Substitutions in a minibinder against a Rap1a immunity protein

The starting design is an 87-residue minibinder that lays three helices against a largely helical face of its target, a Rap1a immunity protein domain-containing protein from Rhodopseudomonas palustris. All structures and binding outcomes here come from computation, and none is measured.

Starting design: MKKISIDPEILKQFVKNFLRDFISTALFFGPDLNPEDAVDIVKDFFSDFLKLFGLDEKDVEKFVKDALEDIKDDPNAKKQAKFLKDH

Target: MELIVTTNREILMRLYIALSLLGVFNFANPVLAGSEFTGNELLVACNSSDEMVKLVCRKYIAGIAQGMRIGISIAGKNGDCLPDQATETQLTRIAVKFMTEAPEHLHYPAAPIVALGLRSVFKCPTQ

A model of the two together, with the target as the first chain:
Amino acid sequence: MELIVTTNREILMRLYIALSLLGVFNFANPVLAGSEFTGNELLVACNSSDEMVKLVCRKYIAGIAQGMRIGISIAGKNGDCLPDQATETQLTRIAVKFMTEAPEHLHYPAAPIVALGLRSVFKCPTQ
Amino acid sequence: MKKISIDPEILKQFVKNFLRDFISTALFFGPDLNPEDAVDIVKDFFSDFLKLFGLDEKDVEKFVKDALEDIKDDPNAKKQAKFLKDH
Repeated sequence: MELIVTTNREILMRLYIALSLLGVFNFANPVLAGSEFTGNELLVACNSSDEMVKLVCRKYIAGIAQGMRIGISIAGKNGDCLPDQATETQLTRIAVKFMTEAPEHLHYPAAPIVALGLRSVFKCPTQ
Repeated sequence: MKKISIDPEILKQFVKNFLRDFISTALFFGPDLNPEDAVDIVKDFFSDFLKLFGLDEKDVEKFVKDALEDIKDDPNAKKQAKFLKDH
């Protein structure tokens, strides 16, 4: 068990390292210019033993869920689609389960995969 | 407290991509999203997340407006919308 003293600077340094390890930012190789943040990279982040990498996973999924809530609300549709009581942890578990059980989607961008998984569970309307 | 040197381009690019994905999702479910309101929503929702990055909220305003302007022609955003439409 390794204890890391947490400060704002240490958090930022660990976040930088975690993002670099995820390969989200390919700065040195233009041959990889087509690299996207896909479901493959997100699922790796979610299954990481590094707590900062898992935090990136959880916050990303929560962000997509919030995008869904806002869009649905603006459209004047069912406001119960993603209930306020659904925690970040619950949303993350749903999305991770979906990505794990449906690997055929993982090469697409991460955001719509997360949205599909959440929409499928919560019966979110589309128009 | 000594500054930890982090390449600001890595952090900026992550924030830009994250906001693009958030906005693209919101636009798919609510195409009438008002650009002026999108800035306020991002600031409110991402307040704690921005503190983790140490970023200025004015930078976030710029990134949100740039994303909204660019999203119509962004091949990634089009791919996102098509995926959700097809599934």

Binder helix 1 runs from target Tyr16 across Tyr60 to Gly67 and Gly71. Helix 2 meets target Leu15, Lys59, Gln66 and Ile70, while helix 4 covers the area around target Pro112. Each candidate carries substitutions in the binder and is compared with the reference, the best design so far.

What does p.Gln80Tyr do in helix 4? The candidate is a poorer predicted binder. Glutamine rests on target Pro109 and Pro112, whereas tyrosine trades Pro109 for Ala111. The rigid ring may fit less well beside the two prolines.

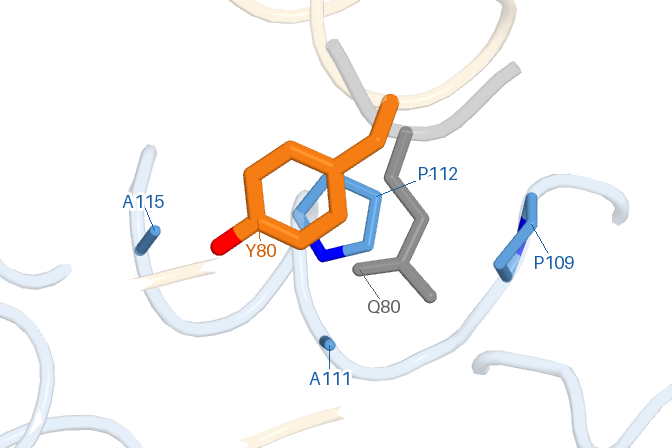
Close-up of p.Gln80Tyr (old side chain gray, new orange) with target Pro109, Ala111 and Pro112 (blue). Throughout, dashed lines are the polar contacts of just the one model drawn; only those that persist from model to model count as bonds in the text.

How does p.Ile10Leu fare in helix 1? Predicted binding is about the same, so the reference stays. The side chain leaves target Tyr16 and Phe27 for Leu19, plausibly exchanging one hydrophobic contact area for a comparable one.

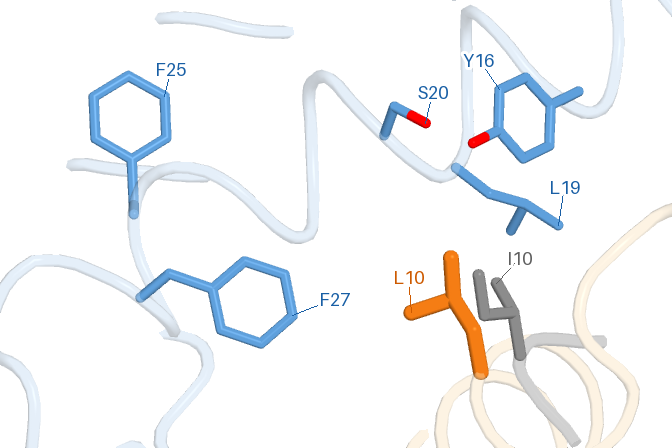
Substitution p.Ile10Leu with target Tyr16, Leu19 and Phe27.

What follows from p.Ile6Met, p.Gln13Glu, p.Phe22Tyr and p.Ala81Lys? This candidate is predicted to bind more tightly and becomes the reference. In the binder's opening loop, Met6 keeps target Tyr16 and adds Leu12 and Met13, as suits a flexible hydrophobic chain. In helix 1, Tyr22 keeps target Gly67 but gives up Gln66 and Ile70. Binder positions 13 and 81 make no lasting contact. This comparison alone cannot divide the credit.

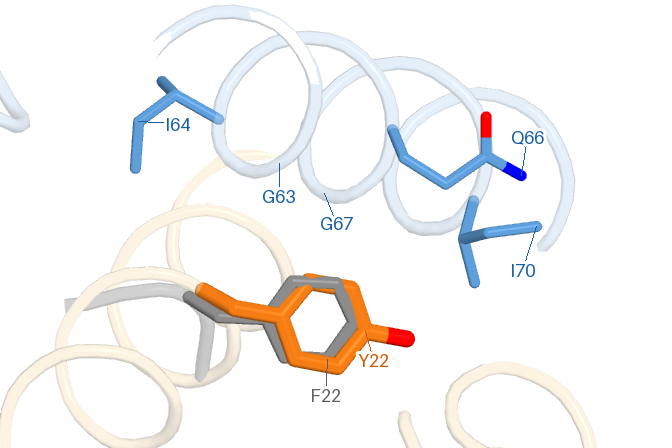
Substitution p.Phe22Tyr with target Gln66, Gly67 and Ile70.

What about p.Leu11Lys, p.Glu13Arg, p.Asn76Glu and p.Gln80Trp? Together they make a poorer predicted binder. Lysine loses the hold of binder Leu11 on target Leu15, Tyr16 and Leu19, a patch probably too nonpolar for a charge. Tryptophan shifts contacts as tyrosine does at that position, and binder Lys79 loses its salt bridge to target Glu36.

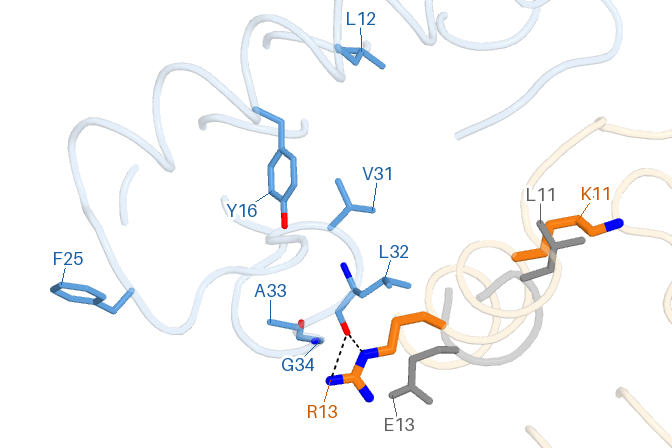
Substitutions p.Glu13Arg and p.Leu11Lys with target Leu12, Tyr16 and Val31.

How do p.Asp7Ile, p.Phe29Ile, p.Phe83Gln and p.Leu84Phe turn out? The candidate is predicted to bind far more weakly and cannot be placed reliably. In the reference, binder Phe29 covers target Met68, Gly71, Ile72 and Arg119, while binder Phe83 and Leu84 share target Pro112 and Leu116. Disturbing both clusters may be the cause.

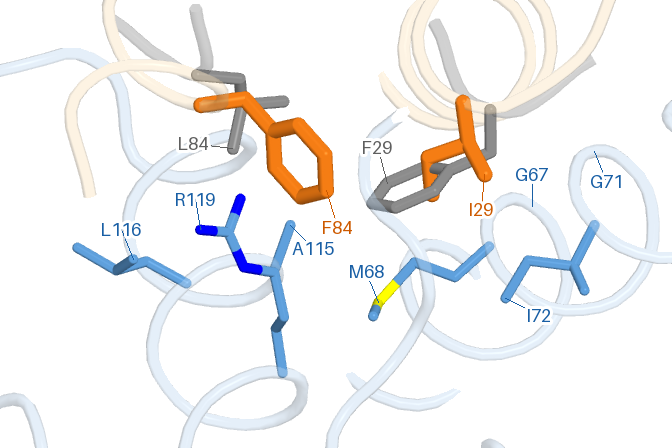
Substitutions p.Phe29Ile and p.Leu84Phe with target Met68, Gly71 and Leu116.

What happens with p.Lys2Tyr, p.Ser5Ala, p.Phe28Leu and p.Phe83Leu? The result is a far poorer predicted binder. In helix 4, Phe83 touches target His105, Tyr108, Pro112, Ile113 and Leu116; leucine retains only Tyr108 and Pro112, and the binder shifts. The other replaced residues have little or no contact, making an underfilled pocket the likeliest explanation.

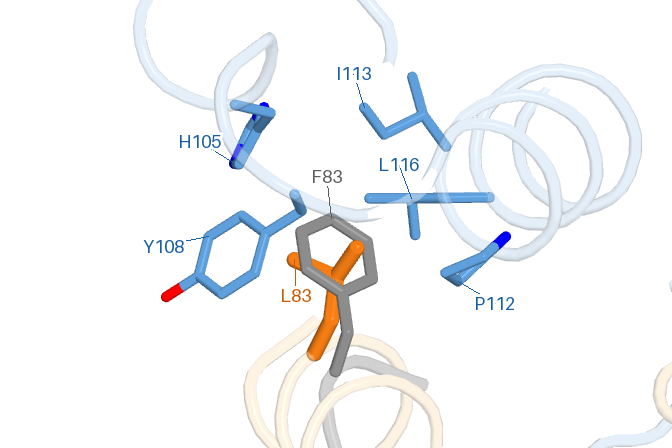
Substitution p.Phe83Leu with target His105, Tyr108 and Pro112.

Where do p.Asp7Ser, p.Glu13Phe, p.Tyr22Met and p.Leu52Ala lead? This candidate is predicted to bind much more weakly. Binder Met22 meets target Gly63 instead of Gly67, which binder Thr25 also leaves, and binder Ala52 loses leucine's faint contacts. Glycine exposes the helix backbone, which tyrosine may cover better than methionine.

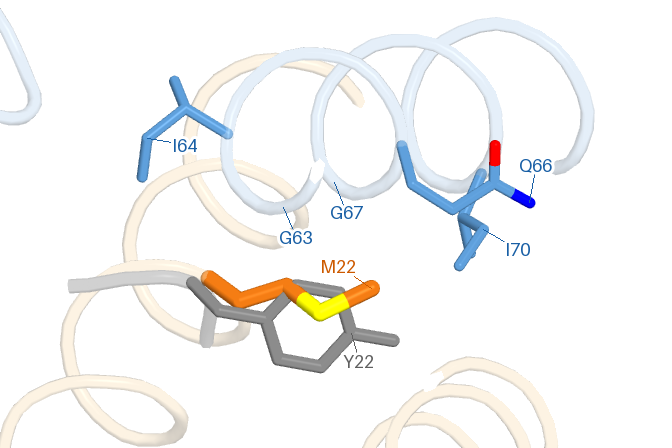
Substitution p.Tyr22Met with target Gly63 and Gly67.

What is the effect of p.Phe28Arg, p.Asp32Glu, p.Asn76Gln and p.Phe83Tyr? They give a much poorer predicted binder. Yet binder Tyr83 keeps phenylalanine's neighbours and adds a hydrogen bond to target His105. Binder Met6 and Leu84 lose target Tyr16 and Ala115 respectively, but the contacts do not clearly explain so large a drop.

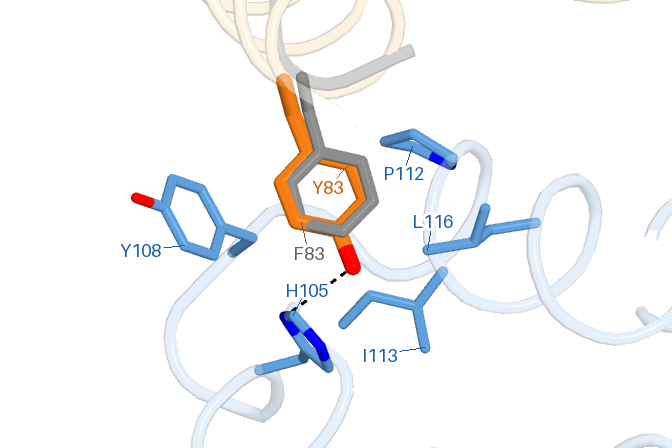
Substitution p.Phe83Tyr with target His105, Tyr108 and Leu116.

How does a candidate with p.Met6Arg, p.Asn17Phe, p.Asp21Lys and p.Phe53Met compare? It is predicted to bind far more weakly, with no dependable placement. In the reference, binder Asp21 hydrogen-bonds to target Tyr60. Lysine cannot accept such a bond, and arginine brings charge to a hydrophobic contact, so either could contribute.

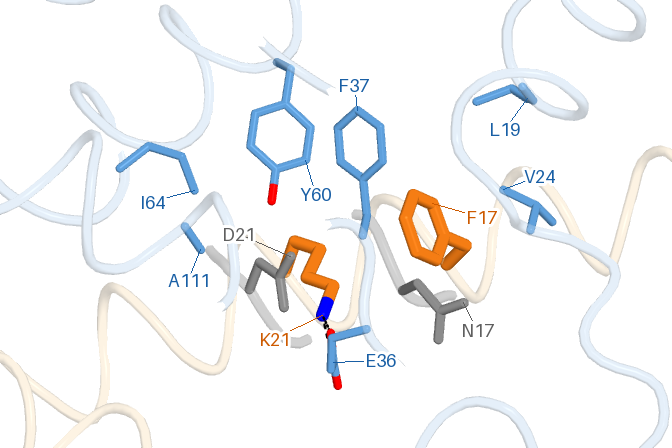
Substitutions p.Asp21Lys and p.Asn17Phe with target Phe37, Tyr60 and Ala111.

What comes of p.Phe18Ile in helix 1 with p.Ile41His, p.Phe45Leu and p.Leu52Phe in helix 2? The candidate is a far poorer predicted binder. Binder Phe18 lies against target Lys59 and Tyr60, and isoleucine holds neither. All three new helix 2 residues touch the target, so suspicion falls on the ring lost from helix 1.

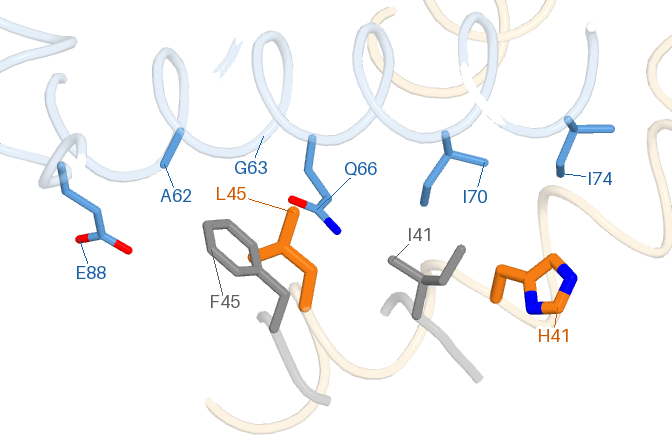
Substitutions p.Phe45Leu and p.Ile41His with target Gly63, Gln66 and Ile70.

What does p.Tyr22Phe do alone? This reversal is predicted to bind much more weakly. Phenylalanine regains target Gln66 and Ile70, but binder Thr25 loses target Ile64 and binder Phe53 loses target Leu15. The hydroxyl therefore matters in this design. With no hydrogen bond to the target evident, it may act by altering how the helices sit.

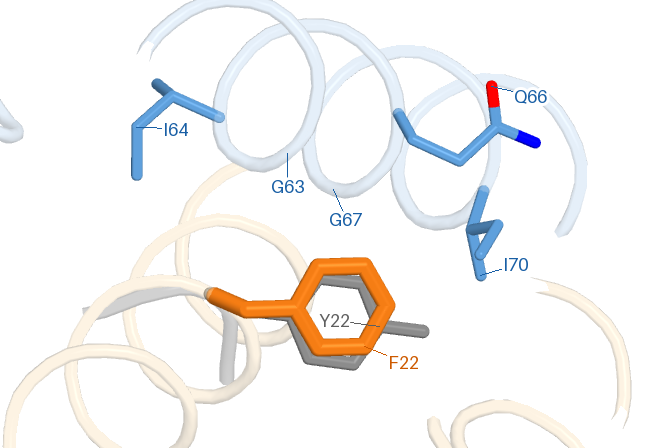
Substitution p.Tyr22Phe with target Ile64, Gln66, Gly67 and Ile70.

And p.Asp21Asn, p.Phe29Leu, p.Phe46Tyr and p.Phe49Met? They yield a far poorer predicted binder whose position is uncertain. In the reference, binder Phe46 lies on target Gly63 and Gln66, and binder Phe49 on target Lys59. Altering three contacting rings and the partner of target Tyr60 may disrupt too much at once.

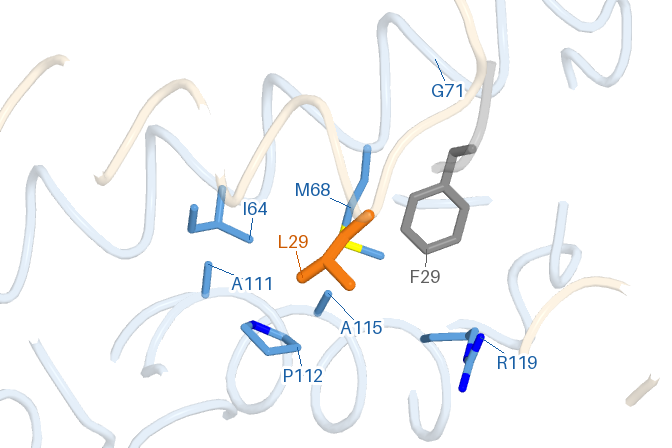
Substitution p.Phe29Leu, overlaid on the reference pose, with target Met68, Gly71 and Arg119.

How does p.Asn17Ile fare in helix 1? It makes a better predicted binder, which becomes the reference. Asparagine only grazes target Ser35, whereas isoleucine settles against Ser35 and Phe37. Binder Phe14 also reaches target Phe37, and binder Arg20 hydrogen-bonds to the backbone of target Ser35. The nonpolar side chain seems to extend the interface onto this loop.

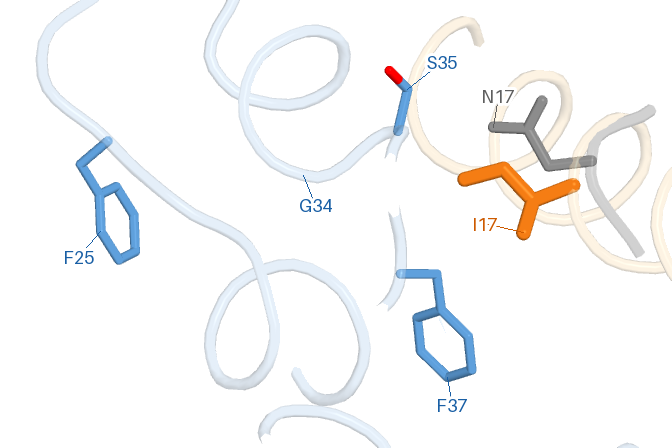
Substitution p.Asn17Ile with target Ser35 and Phe37.

What follows from p.Leu33Met, p.Phe49Asp, p.Gln80Leu and p.Phe83Ser? The candidate is predicted to bind far more weakly, and no trustworthy arrangement emerges. Small polar residues probably cannot replace binder Phe49 against target Val56 and Lys59, or binder Phe83 in its pocket.

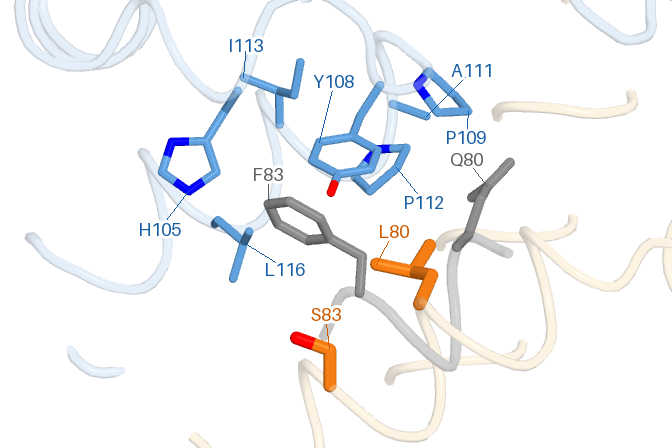
Substitutions p.Phe83Ser and p.Gln80Leu with target Tyr108, Pro109 and Pro112.

What about p.Asp7Ala, p.Ile10Ala, p.Phe49Ser and p.Phe53Leu? This is a much poorer predicted binder. Binder Ile10, Phe49 and Phe53 together cover target Leu15, Tyr16, Leu19, Val56 and Lys59, and none of the smaller replacements keeps a stable contact. Less buried hydrophobic surface is the probable cost.

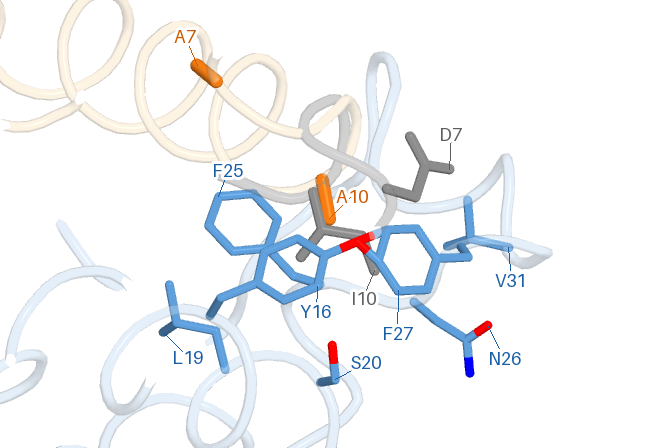
Substitutions p.Ile10Ala and p.Asp7Ala with target Tyr16 and Leu19.

How do p.Ala26Leu, p.Phe29Arg, p.Phe45His and p.Asn76Ser turn out? The candidate is predicted to bind much more weakly and has no reliable modelled fit. Binder Ala26 and Phe29 face target Gly67 and Gly71 in the reference. Leucine may crowd this close approach, while arginine would bring charge near target Arg119.

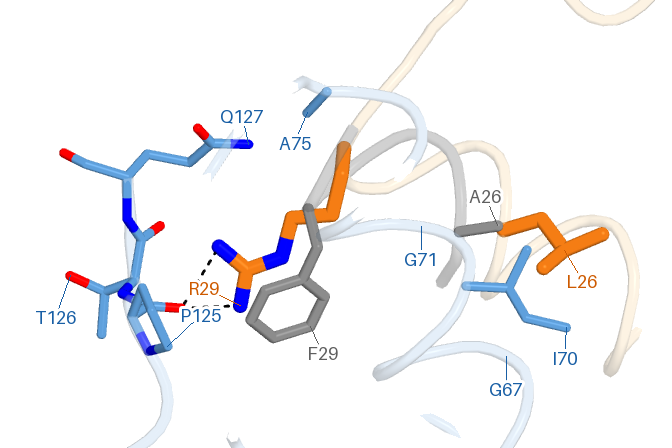
Substitutions p.Phe29Arg and p.Ala26Leu with target Gly67, Gly71 and Gln127.

What happens with p.Asp7Met, p.Tyr22Phe, p.Ala26Lys and p.Leu33Asp? They produce a far poorer predicted binder. Binder Leu33 rests on target Ile70 and Ile74, but aspartate merely brushes Ile74, and binder Lys26 now meets target Ile70. Charges probably suit this nonpolar ridge badly, though p.Tyr22Phe, costly alone earlier, could explain much of the loss.

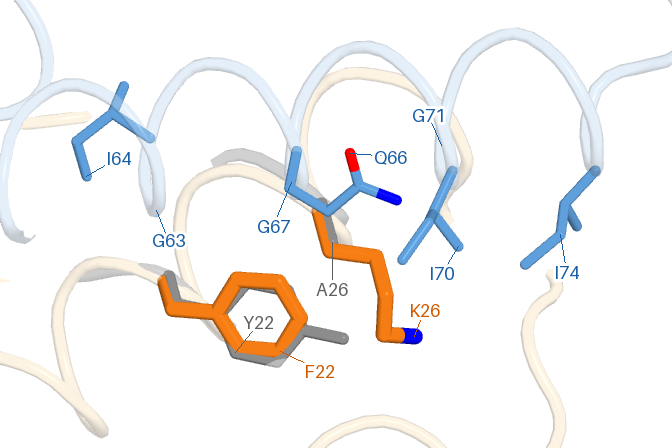
Substitutions p.Tyr22Phe and p.Ala26Lys with target Gly67, Ile70 and Ile74.

What does p.Leu33Phe do in the loop after helix 1? The candidate is predicted to bind far more weakly. Like leucine, the ring touches target Ile70 and Ile74, but distant contacts change: binder Leu11 loses target Leu15 and Tyr16, and binder Phe14 trades target Phe37 for Leu22. The extra bulk may displace helix 1.

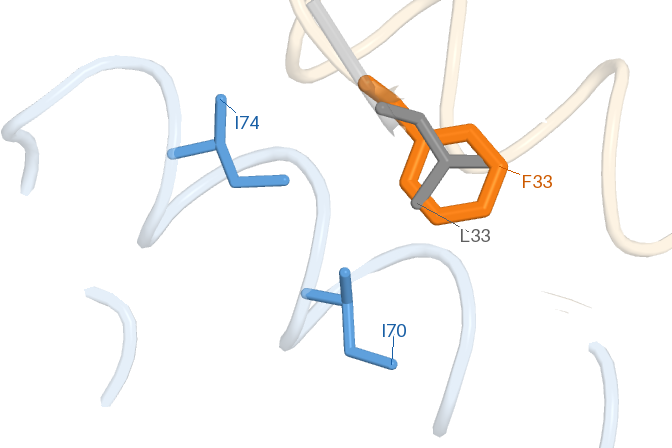
Substitution p.Leu33Phe with target Ile70 and Ile74.

The best design overall carries p.Ile6Met, p.Gln13Glu, p.Asn17Ile, p.Phe22Tyr and p.Ala81Lys. It is a far better predicted binder than the starting design, with a confidently modelled interface.

Final design: MKKISMDPEILKEFVKIFLRDYISTALFFGPDLNPEDAVDIVKDFFSDFLKLFGLDEKDVEKFVKDALEDIKDDPNAKKQKKFLKDH

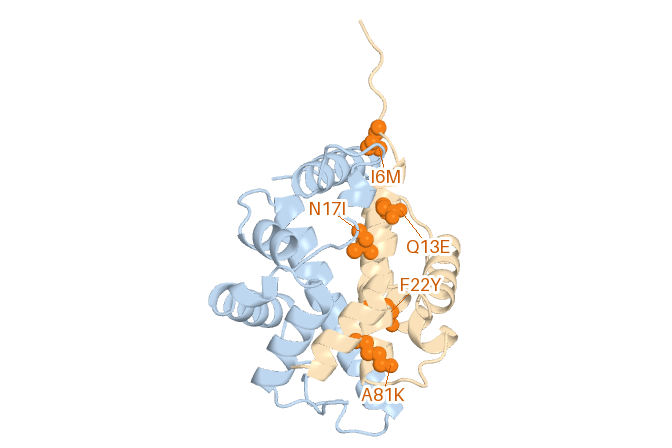
The final complex, with the target pale blue, the binder pale orange and side chains that differ from the start as orange spheres.

Against this target, the predictions favor a broad hydrophobic face. Binder Met6, Ile10 (or leucine) and Leu11 cover the patch around target Tyr16, and binder Ile17 reaches the loop bearing target Phe37. Along the target's glycine-bearing helix, they favor tyrosine over phenylalanine at binder position 22 and leucine over phenylalanine at 33. In helix 4, they prefer Gln80 to a large ring.

Less certainly, since the evidence comes from combined substitutions, they favor keeping the binder's phenylalanines at 18, 29, 49, 53 and 83, a small residue at 26, and Asp21 opposite target Tyr60. They argue against shrinking these rings, placing charges on nonpolar patches, and adding bulk where the two proteins already sit close.